Biochemist: The target is a bacterial DUF4180 domain-containing protein: MSTERHDPDRVLHLDPAGPLVSTSDDTSDLIGDAWANARDTVAVPVARLDPRFFDLASGFAGAVAQKFVNYRIRLAVVGDVTAYESASRAFRDWVRESNRGDHVWFVADEAALAERLRG

The starting binder is a nanobody, numbered sequentially along its chain: QVQLVESGGGLVQPGGSLRLSCAASGRTSDLNNIYLLAWFRQAPGQGLEAVATILVEEGDTYYADSVKGRFTISRDNSKNTLYLQMNSLRAEDTAVYYCAALVDSGSGSVYWGQGTLVTVSS

Predicted complex (target, then binder):
Amino acid sequence: MSTERHDPDRVLHLDPAGPLVSTSDDTSDLIGDAWANARDTVAVPVARLDPRFFDLASGFAGAVAQKFVNYRIRLAVVGDVTAYESASRAFRDWVRESNRGDHVWFVADEAALAERLRG
Amino acid sequence: QVQLVESGGGLVQPGGSLRLSCAASGRTSDLNNIYLLAWFRQAPGQGLEAVATILVEEGDTYYADSVKGRFTISRDNSKNTLYLQMNSLRAEDTAVYYCAALVDSGSGSVYWGQGTLVTVSS
Repeated sequence: MSTERHDPDRVLHLDPAGPLVSTSDDTSDLIGDAWANARDTVAVPVARLDPRFFDLASGFAGAVAQKFVNYRIRLAVVGDVTAYESASRAFRDWVRESNRGDHVWFVADEAALAERLRG
Repeated sequence: QVQLVESGGGLVQPGGSLRLSCAASGRTSDLNNIYLLAWFRQAPGQGLEAVATILVEEGDTYYADSVKGRFTISRDNSKNTLYLQMNSLRAEDTAVYYCAALVDSGSGSVYWGQGTLVTVSS
């Protein structure tokens, strides 16, 4: 179930004030909720991500991203990651390469996400 | 390859119940690699709407808000069959119901059934 256009109504937006996404079960719940509500994208604010996400050596970011890709749901990380990019070239490179594709996006805010979904 | 065939649709009055089935067939290796099963529906003149999902490994179930408390998704692994129990049916539940499966065949493939019609009418 995929289209050439991305529909903004197909986004599951997490509340920035909610609990951290920190376990495999947390990731599965997001994916299951997305599927059950016909969402193809989950927008996760930076504040909702376990800090291990921004430390690539932890393996957490890879595990989260891979699960989203496997279940055909896009992960959109919403917020300012520039401090993490400045601190780690590996993370900066990953952000750049992810943003060249359609599976994991890093966008500055919800307005940027909406603009990217339009095309 | 996986084939999905839905059954159990029909005409029912508001407040009634139906149980839909989705039989999966194909290569045993593909059937053993199904990792997500779901029901979708399409009402006349409307887009495709999600209804319910099972993540197979975890066994957890998820529902659209419009059906929570009324519909139950379940499966029988021994028969490769997915079910949707629909209770307290309403006119807005009228739709063609489709089952879908994600199969881990390397790149991940989505398979769809051909649909079964449910009509809820007085």

Where do they meet?

Structural biologist: The site is mostly helical, taking in target residues S28 to A38 and K67 to R72. All three CDR loops and some framework residues contact it. Every structure and change in binding here is computed rather than measured.

Biochemist: The first design has E to T at position 58, in CDR2. The glutamate hydrogen-bonds to target S28 and forms a salt bridge with K67. Keep it or drop it?

Structural biologist: Drop it; predicted binding suffers badly. No reliable pose emerges, suggesting that the starting design depends on those polar contacts.

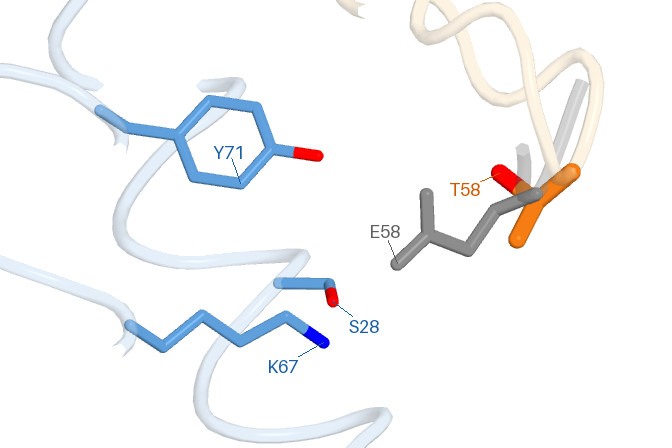
E to T at position 58, overlaid on the incumbent's pose, with the old side chain gray, the new one orange and target S28, K67 and Y71 blue. The close-ups each come from a single predicted structure, whose polar contacts are dashed; a bond that most other predictions lack is treated as absent in the text.

Biochemist: Binder Y62, in CDR2, hydrogen-bonds to target D29 and lies against D29, G32 and D33. How would you categorise Y to H there?

Structural biologist: Strongly affinity-reducing, by prediction. The binding mode becomes uncertain. Histidine may be too short to cover that helix and reach D29.

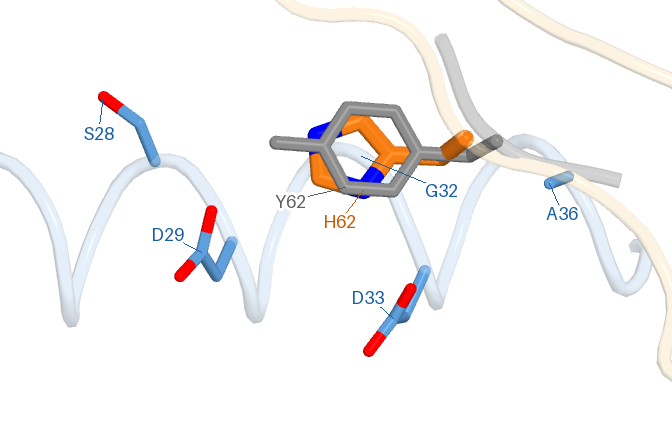
Y to H at position 62, with target S28, D29, G32, D33 and A36.

Biochemist: Binder L55, also in CDR2, rests against target S28 and Y71. Does L to P reduce the hold?

Structural biologist: Yes, the predicted hold is much reduced, with no dependable pose. Proline probably sacrifices packing and may distort the backbone.

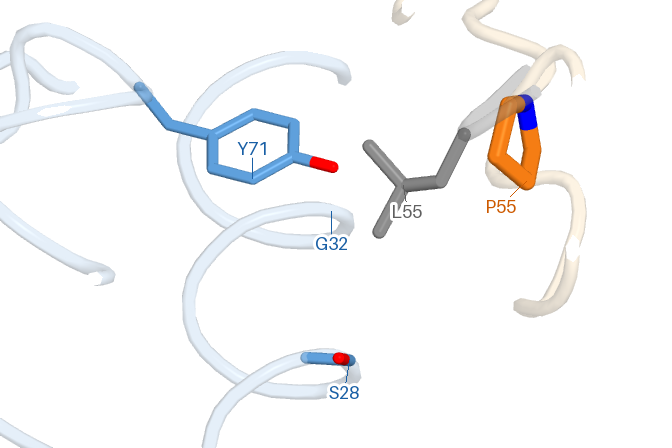
L to P at position 55, overlaid on the incumbent's pose, with target S28, G32 and Y71.

Biochemist: In CDR1, Y35 contacts target N70 and Y71 and hydrogen-bonds to the N70 backbone. Would Y to F help or hurt?

Structural biologist: It is predicted to hurt greatly, and the binder cannot be placed with confidence. Perhaps a bulky ring fits poorly without a hydroxyl to anchor it.

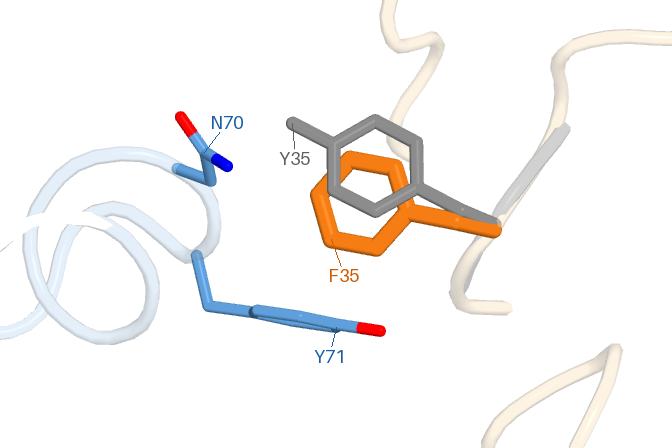
Y to F at position 35, overlaid on the incumbent's pose, with target N70 and Y71.

Biochemist: Does replacing that same tyrosine with valine, Y to V at position 35, make a weaker binder?

Structural biologist: Not weaker, just about equivalent in predicted affinity, so the start remains the incumbent. Valine touches only target Y71. Shedding the ring may offset the lost hydrogen bond.

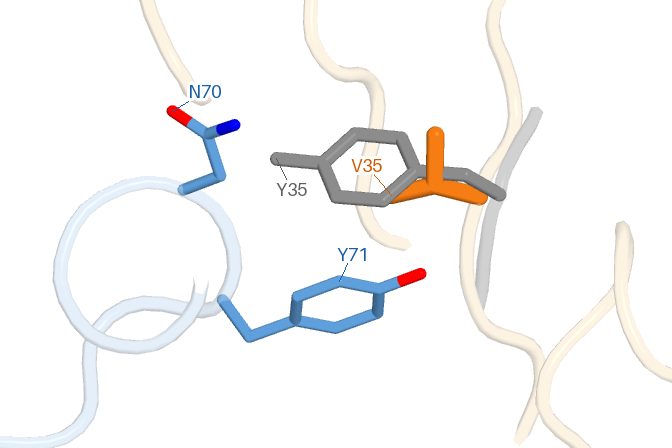
Y to V at position 35, with target N70 and Y71.

Biochemist: And Y to L at position 35, keep or drop?

Structural biologist: Keep it; predicted binding improves greatly, making this the incumbent. Leucine meets both target N70 and Y71 without the hydrogen bond. An aliphatic side chain larger than valine seems to fit better than a ring.

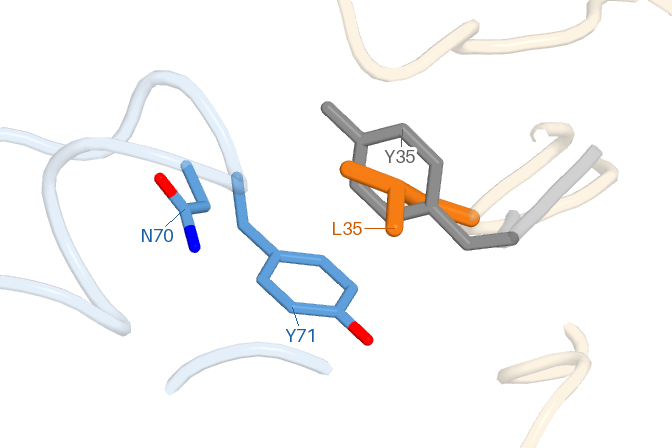
Y to L at position 35, with target N70 and Y71.

Biochemist: Categorise L to N at position 55, where leucine contacts target S28 and Y71.

Structural biologist: Sharply affinity-reducing in the prediction, with no trustworthy pose. A polar amide is probably a poor substitute for leucine against an aromatic ring.

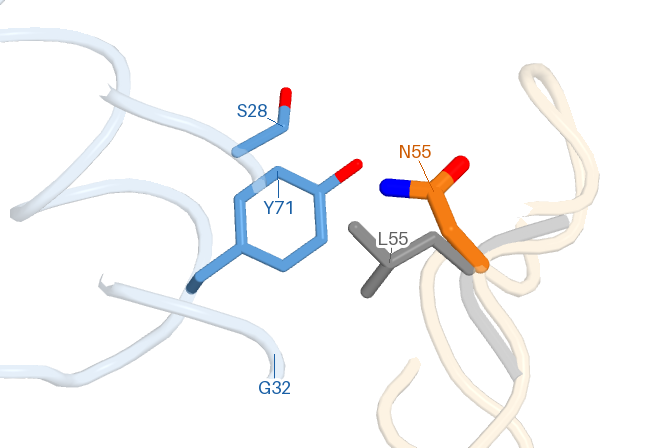
L to N at position 55, overlaid on the incumbent's pose, with target S28, G32 and Y71.

Biochemist: Binder L36, in CDR1, sits against target W35 and Y71. Does L to W loosen the hold?

Structural biologist: Yes, the modelled hold is far looser, and the arrangement is uncertain. Tryptophan likely needs more room than those two aromatic residues leave.

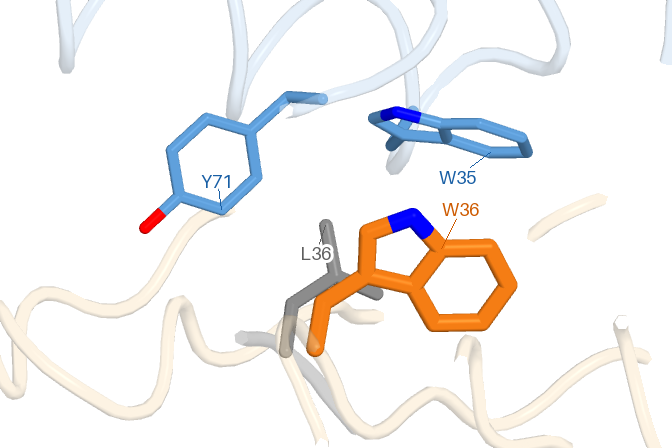
L to W at position 36, with target W35 and Y71.

Biochemist: Binder D60, in CDR2, lies close to target D29, another negative charge. Would D to G help or hurt?

Structural biologist: It helps predicted binding, and this design, which retains L35, becomes the incumbent. Glycine makes no lasting target contact, so the gain plausibly comes from removing repulsion.

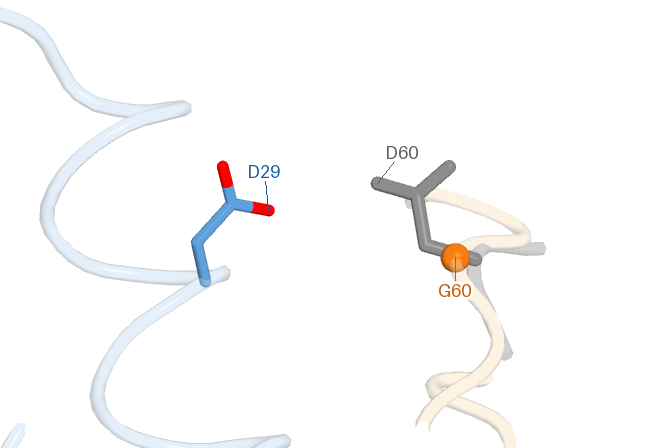
D to G at position 60, with target D29.

Biochemist: S105, in CDR3, has no consistent contact with the target. Does S to D weaken the binder?

Structural biologist: No, expected affinity is about equal, and the incumbent stays. Aspartate doesn't engage the target either, which probably explains the indifference.

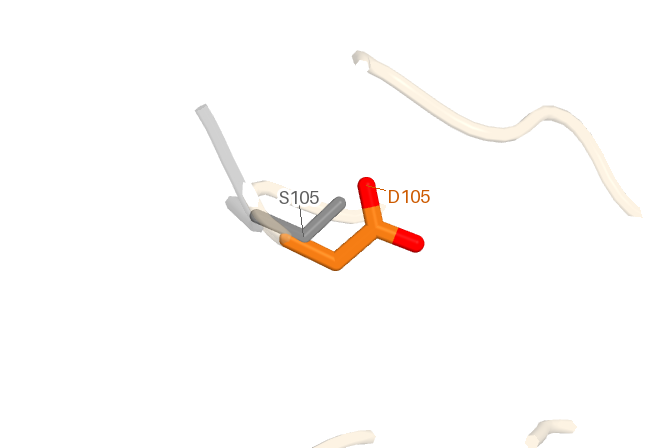
S to D at position 105, with no target residue near enough to draw.

Biochemist: In this incumbent, E58 lies against target S28, hydrogen-bonds to it and pairs with K67. Would you keep or drop E to T at position 58 here?

Structural biologist: Keep it; predicted binding now improves, giving a new incumbent. Threonine only grazes target D25 and S28, which doesn't explain the gain. The same edit is very costly in the starting design, so L35, G60 or both apparently change what the binder needs here.

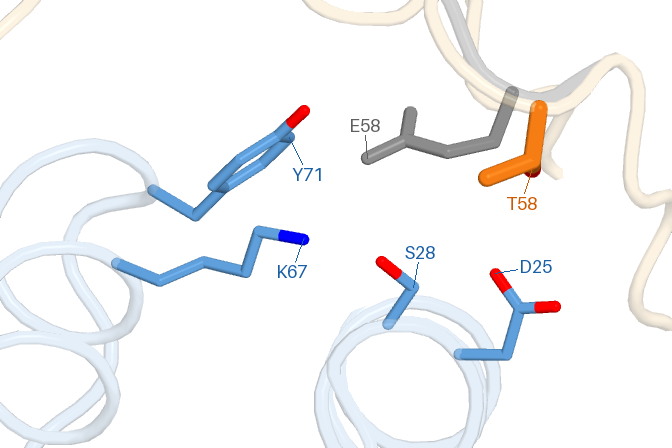
E to T at position 58, with target D25, S28, K67 and Y71.

Biochemist: Binder L55 now contacts target S28, G32 and Y71. Which category fits L to F?

Structural biologist: Affinity-reducing, by a large predicted margin. Phenylalanine keeps those contacts and adds target I31, but binder T53 loses its packing against target A36. The larger ring may wedge the surfaces apart.

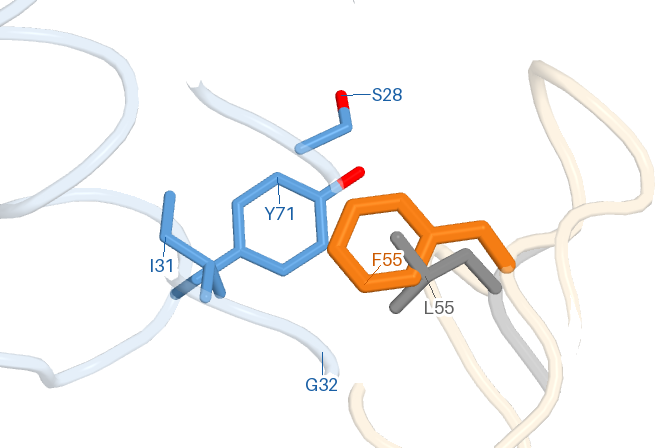
L to F at position 55, with target S28, I31, G32 and Y71.

Biochemist: Binder L35 leans on target N70 and Y71. Does L to I reduce the hold?

Structural biologist: No, the predicted hold is essentially unaffected, and the incumbent stays. Isoleucine touches only target Y71, and binder L55 loses contact with target G32. So leucine's advantage over valine probably doesn't rest on reaching N70.

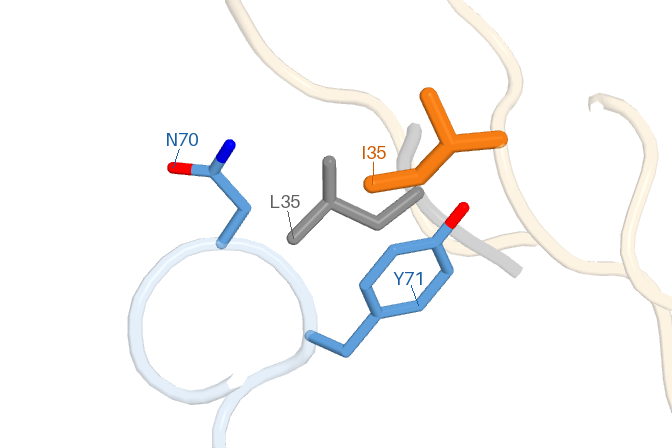
L to I at position 35, with target N70 and Y71.

Biochemist: Would L to A at position 36, against target W35 and Y71, help or hurt?

Structural biologist: It hurts computed binding severely. Alanine still reaches Y71 but loses W35. With tryptophan also disfavored, this spot seems to need a side chain of about leucine's size.

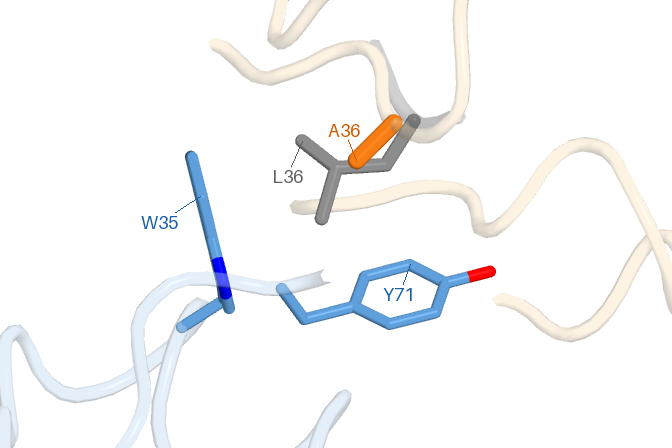
L to A at position 36, with target W35 and Y71.

Biochemist: G108, in CDR3, just brushes target R72 in the incumbent. Is the binder weaker with G to Q?

Structural biologist: Not weaker, just comparable in the prediction, so the edit isn't carried forward. Glutamine settles against target N70 and R72, but ordering a flexible side chain may cost what those contacts gain.

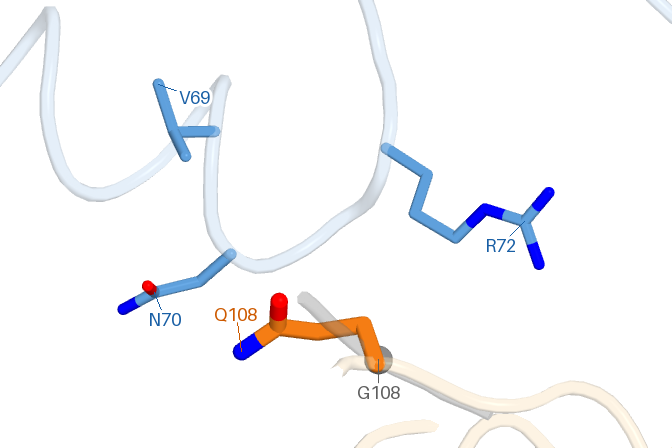
G to Q at position 108, with target V69, N70 and R72.

Biochemist: Binder Y62 still hydrogen-bonds to target D29 and covers D29, G32 and D33. Keep or drop Y to T?

Structural biologist: Drop it; predicted binding suffers heavily, leaving no convincing pose. Like histidine, threonine probably cannot supply both a broad face over G32 and the reach to D29.

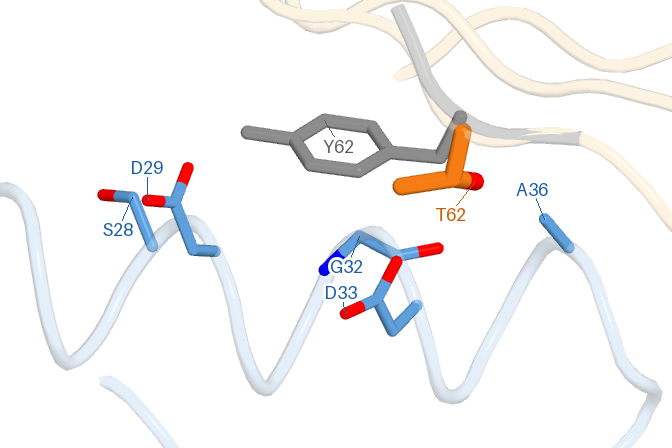
Y to T at position 62, overlaid on the incumbent's pose, with target S28, D29, G32, D33 and A36.

Biochemist: Categorise L to Y at position 55, where leucine meets target S28, G32 and Y71.

Structural biologist: Predicted to be strongly affinity-reducing. There is no reliable pose to inspect, but tyrosine, like phenylalanine, may be too bulky.

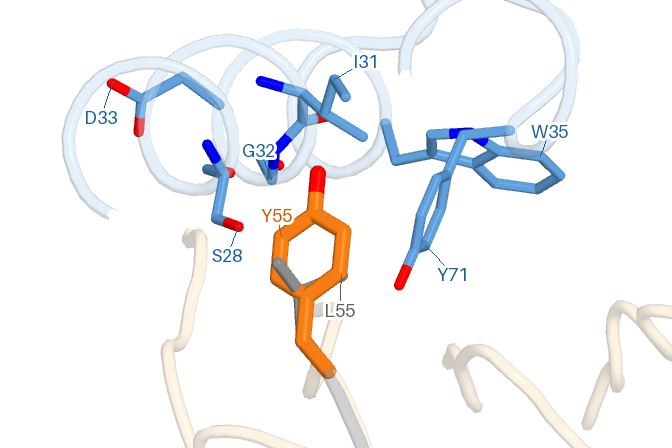
L to Y at position 55, overlaid on the incumbent's pose, with target S28, I31, G32, D33, W35 and Y71.

Biochemist: Which design is best overall?

Structural biologist: The one combining Y to L at position 35, D to G at position 60 and E to T at position 58. It has a confidently modelled interface and is predicted to bind far better than the start. Its sequence is: QVQLVESGGGLVQPGGSLRLSCAASGRTSDLNNILLLAWFRQAPGQGLEAVATILVETGGTYYADSVKGRFTISRDNSKNTLYLQMNSLRAEDTAVYYCAALVDSGSGSVYWGQGTLVTVSS

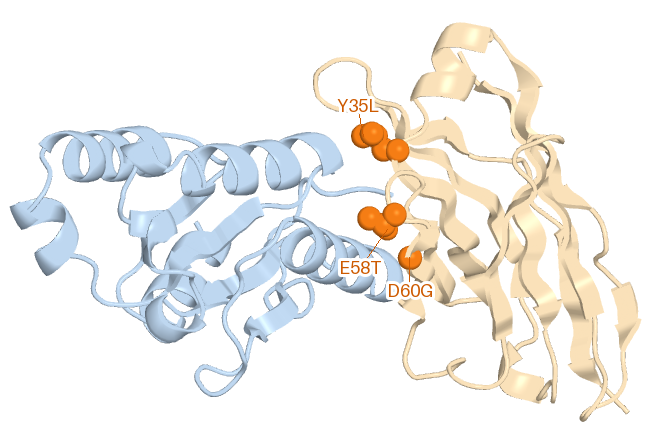
The whole final complex, with the target pale blue, the binder pale orange and side chains that differ from the start as orange spheres.

Biochemist: What does this target want from a binder?

Structural biologist: The predictions favor medium-sized aliphatic side chains around target Y71 and W35: leucine or isoleucine at binder position 35, and leucine at 36 and 55. They also favor tyrosine at 62, lying across target G32 and hydrogen-bonding to D29.

Other binder residues complete the modelled interface, though no edit tests them. F40, T53 and L102 contact target W35, A50 covers target A36 to A38, L102 and V110 meet target R72, and E57 forms a salt bridge with target K67.

Glycine is preferred to aspartate at binder position 60, near target D29. Threonine is favored at 58 with L35 and G60 present, but not in the starting design. The predictions argue against phenylalanine at 35, much larger or smaller residues at 36, aromatics, proline or asparagine at 55, and shorter side chains at 62. Extra contacts alone, as with F55 or Q108, bring no expected gain.